Researcher: The target is a putative chorismate mutase, with the sequence MDLADIRREIDQVDDELVNLLEKRMELVSQVVAYKQSSGRAILDRAREQAILDKVAAHVENKQYVETIVDSFADLMRHSREYQNKNLS

The starting nanobody, numbered sequentially like the target, is EVQLVESGGGLVQPGGSLTLSCAASGFTFSDSDMAWYRQAPGKKRELVAAIDYLGNTDYMDSVKGRFTISRDNAKNSVYLQMNSLRAEDTAVYYCARDPPSRFKEISWGQGTLVTVSS

Structure prediction before any mutation:
Amino acid sequence: MDLADIRREIDQVDDELVNLLEKRMELVSQVVAYKQSSGRAILDRAREQAILDKVAAHVENKQYVETIVDSFADLMRHSREYQNKNLS
Amino acid sequence: EVQLVESGGGLVQPGGSLTLSCAASGFTFSDSDMAWYRQAPGKKRELVAAIDYLGNTDYMDSVKGRFTISRDNAKNSVYLQMNSLRAEDTAVYYCARDPPSRFKEISWGQGTLVTVSS
């Protein structure tokens, strides 16, 4: 497989990732609505650590574990940014 | 060279108040998640309060309603306002740069002693 073929495969994976990220943001928006009505804090350190531990355990090829876990930490960071903007 | 310098510890009576301060340098403070930890003699170090780079906070249950973590990005500083202090709050308190990834190391200050005693 040459570089052009590899990049086409990555592009297909990225399309799937966009769809999943959009679905994730739909659920985050439901979390925002819940937090507005309940007064719960945006930051939950125990929940975030539990998510990262679960991600690390699910990664089969441990060569990628640090990169994938850090990527999920960034997803949650951006999710908190979205929540901050939409809780007023 | 990350540096975190705590101050404001001391001896206080039960029911009293203290404000801890942490001056930070050697990193981009405004992008960093910060926390206060504490360690009592013979106990494990435990998270007390956390504040992310956006200002969102989280607290351990036993300090909720009594302690307030805050940050001032212009002064590169983190604070812990401690009210209604109890004997069980006696510990060395550490300021920490506490990144969100389990694969990044926590940076620690030297600590400041808080003693709550009648």
């Amino acid at each position: 497989m040459d570089l052009a073929d590899i990049r086409r495969e990555i592009d297909q994976v990225d399309d799937e990732l966009v769809n999943l990220l959009e679905k994730r943001m739909e659920l985050v928006s439901q979390v925002v609505a819940y937090k507005q009505s309940s007064g719960r804090a945006i930051l939950d350190r125990a929940r975030e650590q539990a998510i990262l531990d679960k991600v690390a355990a699910h990664v089969e090829n441990k060569q990628y574990v640090e990169t994938i876990v850090d990527s999920f930490a960034d997803l949650m960071r951006h999710s908190r940014e979205y929540q901050n903007k939409n809780l007023s | 060279e990350v540096q975190l310098v705590e101050s404001g510890g001391g001896l206080v009576q039960p029911g009293g108040s203290l404000t801890l301060s942490c001056a930070a340098s050697g990193f981009t403070f405004s992008d960093s998640d910060m926390a206060w930890y504490r360690q009592a003699p013979g106990k494990k170090r435990e998270l007390v309060a956390a504040i992310d780079y956006l200002g969102n906070t989280d607290y351990m249950d036993s300090v909720k309603g009594r302690f307030t973590i805050s940050r001032d990005n212009a002064k590169n500083s983190v604070y812990l306002q401690m009210n209604s202090l109890r004997a069980e709050d006696t510990a060395v308190y550490y300021c920490a740069r506490d990144p969100p990834s389990r694969f990044k190391e926590i940076s620690w200050g030297q600590g400041t002693l808080v003693t709550v005693s009648s």

Modeller: None of these binders has been made or tested, so all structures and binding effects are predictions.

Researcher: Is the binder with Phe103→Tyr predicted to bind worse than the starting design?

Modeller: No, they're comparable. Either ring at this CDR3 position rests against target Val65, Glu66 and Val69, so the added hydroxyl seems to offer little. Binder Asp33 gains a salt bridge to target Arg77, but the starting design remains the baseline.

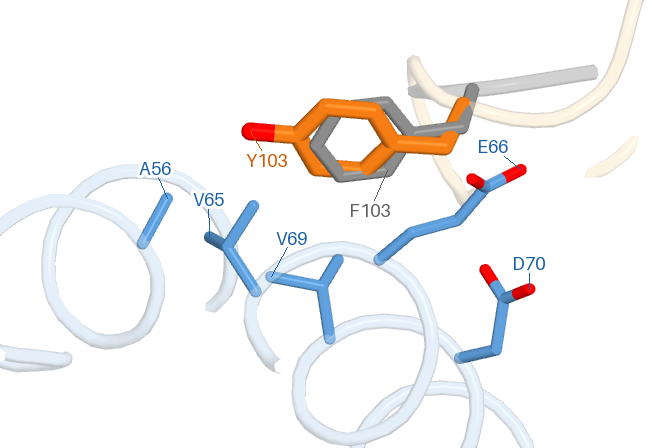
Phe103→Tyr beside target Val65, Glu66 and Val69, with the old side chain gray, the new one orange and target residues blue. Each close-up shows one of several predicted models, with close polar atoms joined by dashes; the description keeps to bonds found in a majority of the models.

Researcher: Is predicted binding preserved, improved or reduced following Asp52→Ile + Thr57→Ile in CDR2?

Modeller: Greatly reduced. Binder Asp52 forms a salt bridge with target Arg80, while Thr57 only grazes target Ala41 and Leu43. The variant cannot be placed reliably. Losing the charge pair is a plausible cause, though the substitutions aren't separated.

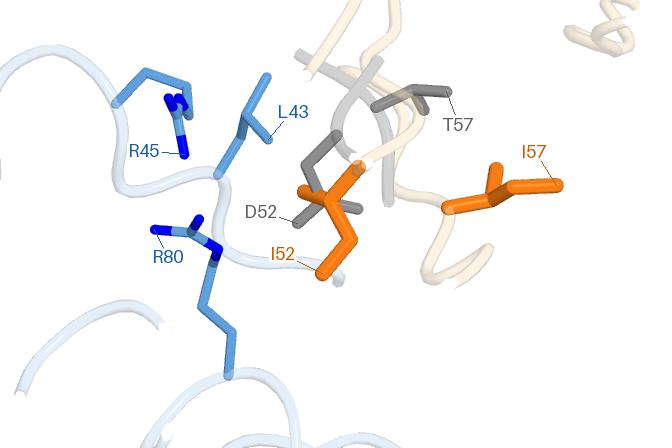
Asp52→Ile + Thr57→Ile with target Leu43, Arg45 and Arg80.

Researcher: With Asn56→His, would the modelled complex be more or less stable?

Modeller: Less stable. Asn56 in CDR2 lies against the target's loop residues Ile42 and Leu43. A bulkier ring may fit poorly there, but no dependable pose shows what histidine does.

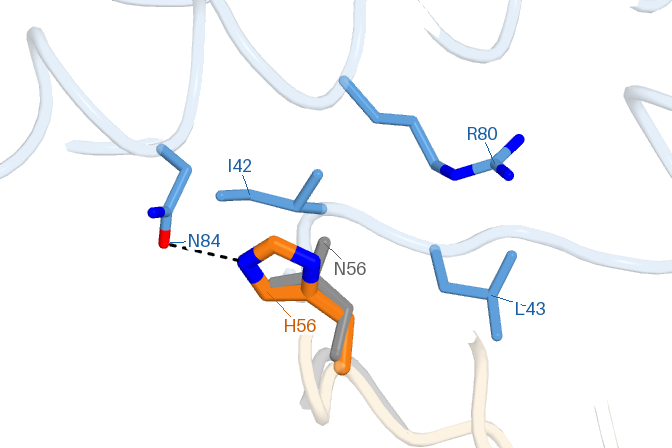
Asn56→His with target Ile42, Leu43, Arg80 and Asn84.

Researcher: Is Asp58→Lys expected to bind worse than the baseline?

Modeller: Yes, far worse. Asp58 in CDR2 touches target Leu43 and hydrogen-bonds to the backbone of target Arg45. It also sits near the target's negative Asp44, which makes a charge reversal look attractive. The variant's placement is uncertain, but lysine's side chain cannot accept a hydrogen bond, and that may matter more than relieving repulsion.

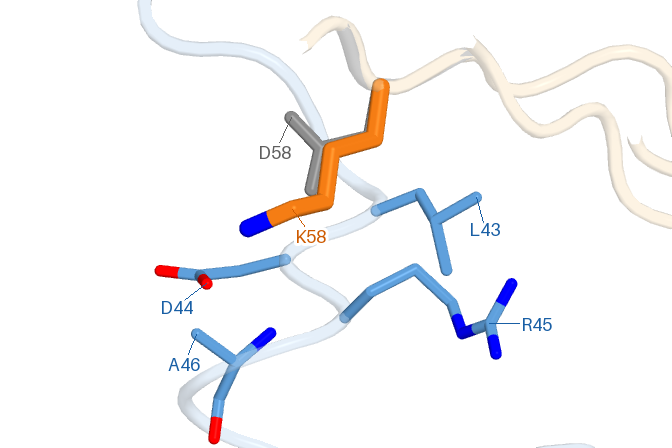
Asp58→Lys laid onto the baseline's pose, with target Leu43, Asp44 and Arg45.

Researcher: What happens to predicted binding following Tyr53→Asp + Asp58→Ile?

Modeller: It is reduced. Tyr53 in CDR2 lies against target Arg77 and Glu81, hydrogen-bonding to the latter. This design removes both that ring and the Asp58 carboxylate that meets the target's backbone. With no trustworthy pose, this design alone cannot show which is responsible.

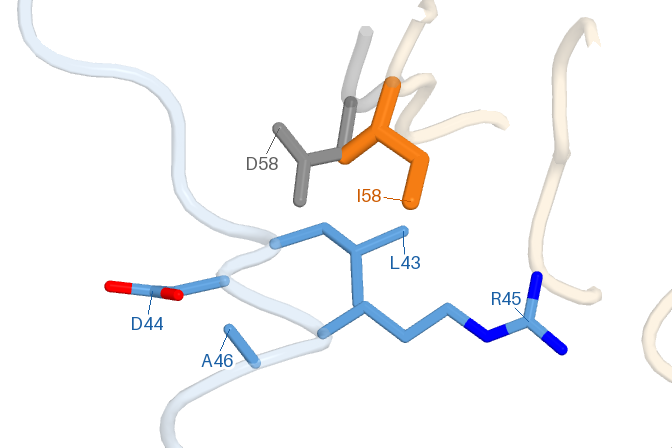
Asp58→Ile with target Leu43, Asp44 and Arg45.

Researcher: Would Tyr53→Asn make the modelled complex more or less stable?

Modeller: About equally stable. Asparagine gives up the contacts with target Glu81 and only brushes target Arg77, suggesting that the tyrosine contributes less than its contacts imply. The baseline stays unchanged.

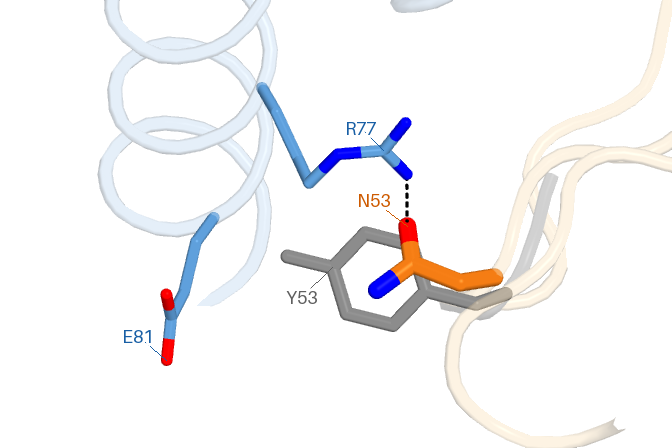
Tyr53→Asn with target Arg77 and Glu81.

Researcher: Does Asp52→Tyr bind worse than the baseline in the predictions?

Modeller: Yes, far worse, and it has no well-defined position on the target. Here position 52 changes alone, which supports the idea that target Arg80 needs a compact, negative partner that a large neutral ring cannot replace.

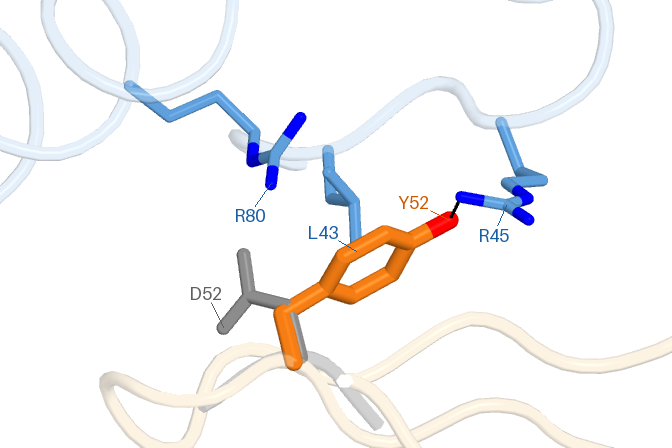
Asp52→Tyr with target Leu43, Arg45 and Arg80.

Researcher: Is computed binding preserved, improved or reduced following Ala50→Val + Pro100→Val?

Modeller: Improved. In CDR2, Val50 keeps alanine's contact with target Arg45 and also reaches Leu43. In CDR3, proline touches target Ala73, whereas Val100 meets target Arg45 and Leu52. Target Arg77 also gains a hydrogen bond to the backbone of binder Asp31 and a salt bridge to binder Asp33. The branched side chains may fill space around target Arg45 better, though neither can be credited alone. Both enter the baseline.

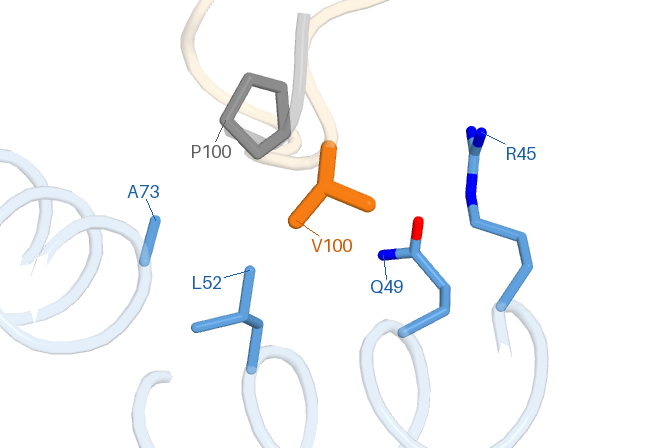
Pro100→Val with target Arg45, Gln49, Leu52 and Ala73.

Researcher: If Asp52→Glu + Thr57→Met went in, would the predicted complex be more or less stable?

Modeller: Less stable, with no reliable pose. Glutamate keeps the charge that pairs with target Arg80 but is longer, so reach may matter too. Methionine, replacing a threonine that scarcely meets the target, could also contribute.

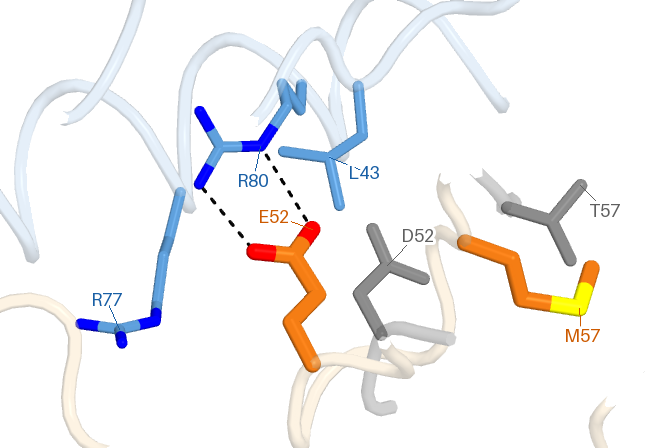
Asp52→Glu + Thr57→Met with target Leu43, Arg77 and Arg80.

Researcher: Is Ser101→Asn + Arg102→Pro in CDR3 predicted to bind worse than the baseline?

Modeller: No, it's better. Asn101 keeps serine's hydrogen bond to target Asp70. Position 102 trades a salt bridge with target Asp53 for nonpolar contact with target Val69, and proline may also stiffen the loop. Binder Lys104 gains a salt bridge to target Asp70, binder Tyr37 hydrogen-bonds to target Arg45, and binder Val100 shifts from target Leu52 to Gln49. The gain belongs to the pair, and both carry forward.

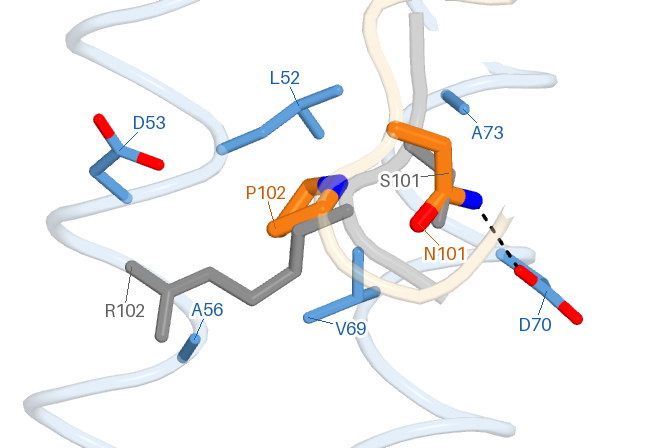
Ser101→Asn + Arg102→Pro with target Asp53, Val69 and Asp70.

Researcher: How does predicted binding fare following Asn56→Pro + Asp98→Gly?

Modeller: It is greatly reduced, and the binder's placement becomes uncertain. In the baseline, Asn56 meets target Ile42 and Leu43, and Asp98 in CDR3 forms a salt bridge with target Arg45. Glycine removes that charge, and either substitution could disturb its loop's backbone.

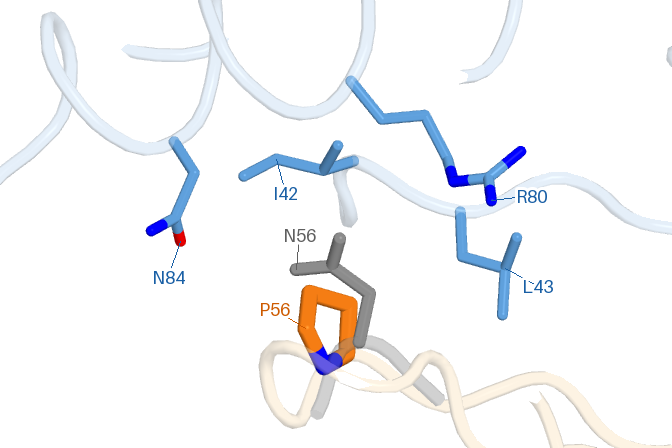
Asn56→Pro with target Ile42 and Leu43.

Researcher: Would Leu54→Glu + Phe103→Arg leave the modelled complex more or less stable?

Modeller: Much less stable. Leu54 in CDR2 rests on target Arg80 and Glu81; glutamate gains a hydrogen bond to target Asn84 but puts a negative charge beside Glu81. Phe103 covers target Ala56, Val65, Glu66 and Val69, of which arginine keeps only Val69. Binder Tyr37 and Val100 also lose their contacts with target Arg45 and Gln49, respectively. Repulsion and poorer hydrophobic packing may both contribute.

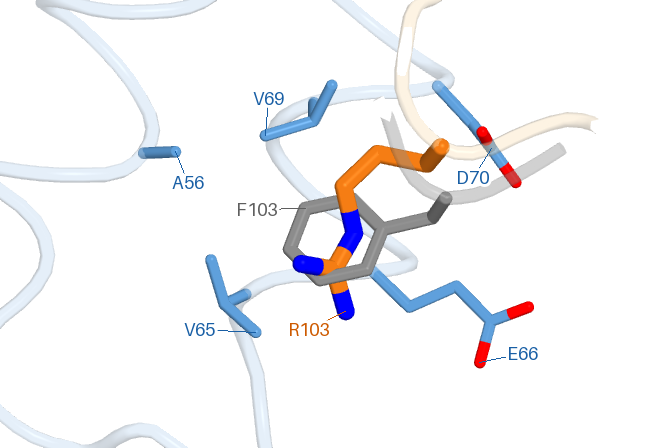
Phe103→Arg with target Ala56, Val65, Glu66 and Val69.

Researcher: Is Val50→Ala + Asn101→Ser expected to bind worse than the baseline?

Modeller: Yes, worse. Both restore starting residues. Alanine still touches target Arg45, but serine now only skims target Leu52, Val69 and Asp70, without the hydrogen bond. Binder Tyr37 loses its bond to target Arg45, and binder Tyr53 loses hold of target Glu81. At least one of the replaced residues apparently helps.

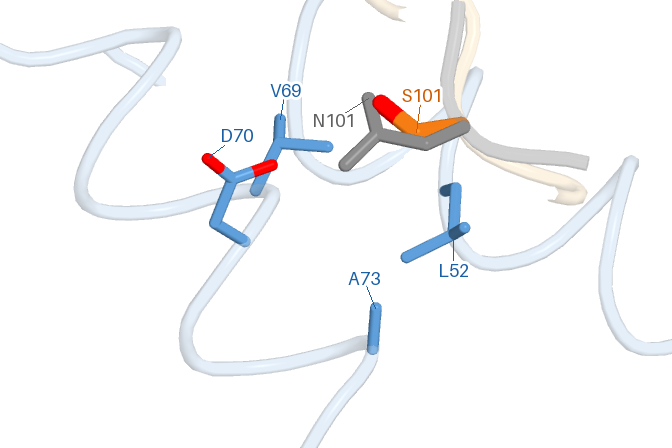
Asn101→Ser with target Leu52, Val69 and Asp70.

Researcher: Is computed binding preserved, improved or reduced following Val50→Trp + Lys104→Arg?

Modeller: Reduced. Tryptophan keeps the contact with target Arg45 and adds Leu43, while arginine in CDR3 retains the salt bridge to target Asp70. The contacts don't explain the decline.

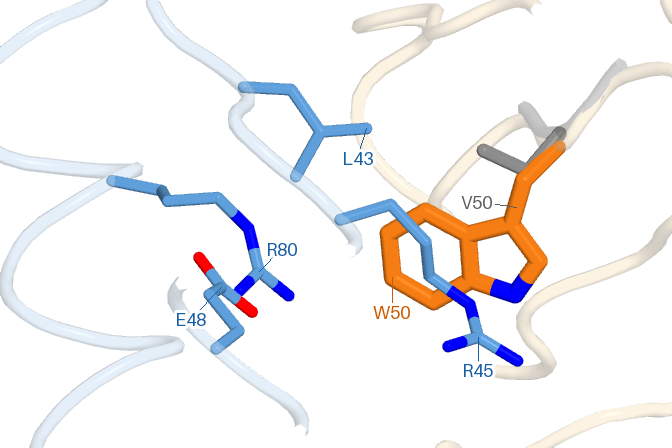
Val50→Trp with target Leu43, Arg45, Glu48 and Arg80.

Researcher: With Thr57→Glu, would the predicted complex be more or less stable?

Modeller: About equally stable. Both side chains make only glancing contact with target Ala41 and Leu43, which probably explains the tolerance. The baseline keeps threonine.

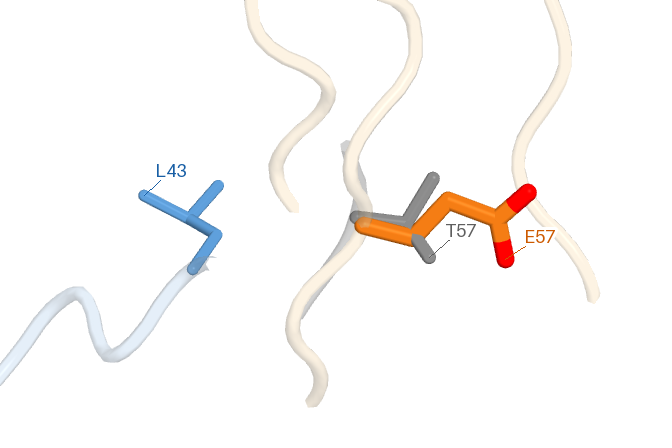
Thr57→Glu with target Leu43.

Researcher: Is Tyr53→Asp on its own predicted to bind worse than the baseline?

Modeller: No, it's better, and it joins the baseline. Aspartate exchanges tyrosine's contacts with target Arg77 and Glu81 for a salt bridge to Arg77. Binder Leu54 now reaches that arginine, and binder Val100 regains target Leu52. Meanwhile, binder Asp31 and Asp33 lose their links to target Arg77, and binder Tyr37 its bond to target Arg45.

Since neutral asparagine makes little difference in the starting design, the charge probably supplies the benefit. This also points to Asp58→Ile as the liability in the earlier pairing, although the baseline differs.

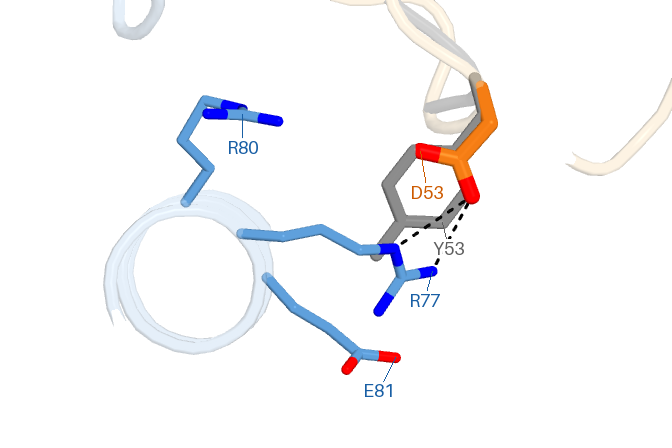
Tyr53→Asp with target Arg77, Arg80 and Glu81.

Researcher: Which design is best overall?

Modeller: The one carrying Ala50→Val + Tyr53→Asp + Pro100→Val + Ser101→Asn + Arg102→Pro. It is predicted to bind far better than the start, with moderate confidence in the modelled interface.

Its sequence is EVQLVESGGGLVQPGGSLTLSCAASGFTFSDSDMAWYRQAPGKKRELVAVIDDLGNTDYMDSVKGRFTISRDNAKNSVYLQMNSLRAEDTAVYYCARDPVNPFKEISWGQGTLVTVSS

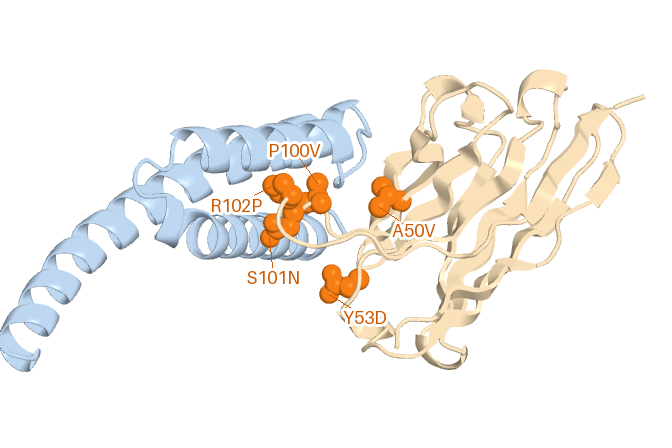
The whole final complex, with the target pale blue, the binder pale orange and side chains that differ from the start as orange spheres.

Researcher: What does this target want from a binder?

Modeller: The predictions favor short acidic side chains facing its arginines: binder Asp52 with target Arg80, Asp53 with target Arg77, and Asp98 with target Arg45. Along the target's loop and the start of the next helix, they favor the binder's compact Asn56 and a hydrogen-bond acceptor, Asp58.

They also favor modest nonpolar residues, binder Val50, Val100 and Pro102, against target Arg45, Leu52 and Val69, with binder Asn101 hydrogen-bonding to target Asp70. Support for these, and for Asp98, comes from paired substitutions. An aromatic ring at binder position 103 suits the patch around target Val65 and Val69, while binder position 57 appears peripheral.

The predictions argue against replacing binder Asp52 or Asp58, or putting histidine at 56. More tentatively, they discourage a very bulky residue at 50, an acid at 54 beside target Glu81, and a charged side chain in place of the ring at 103.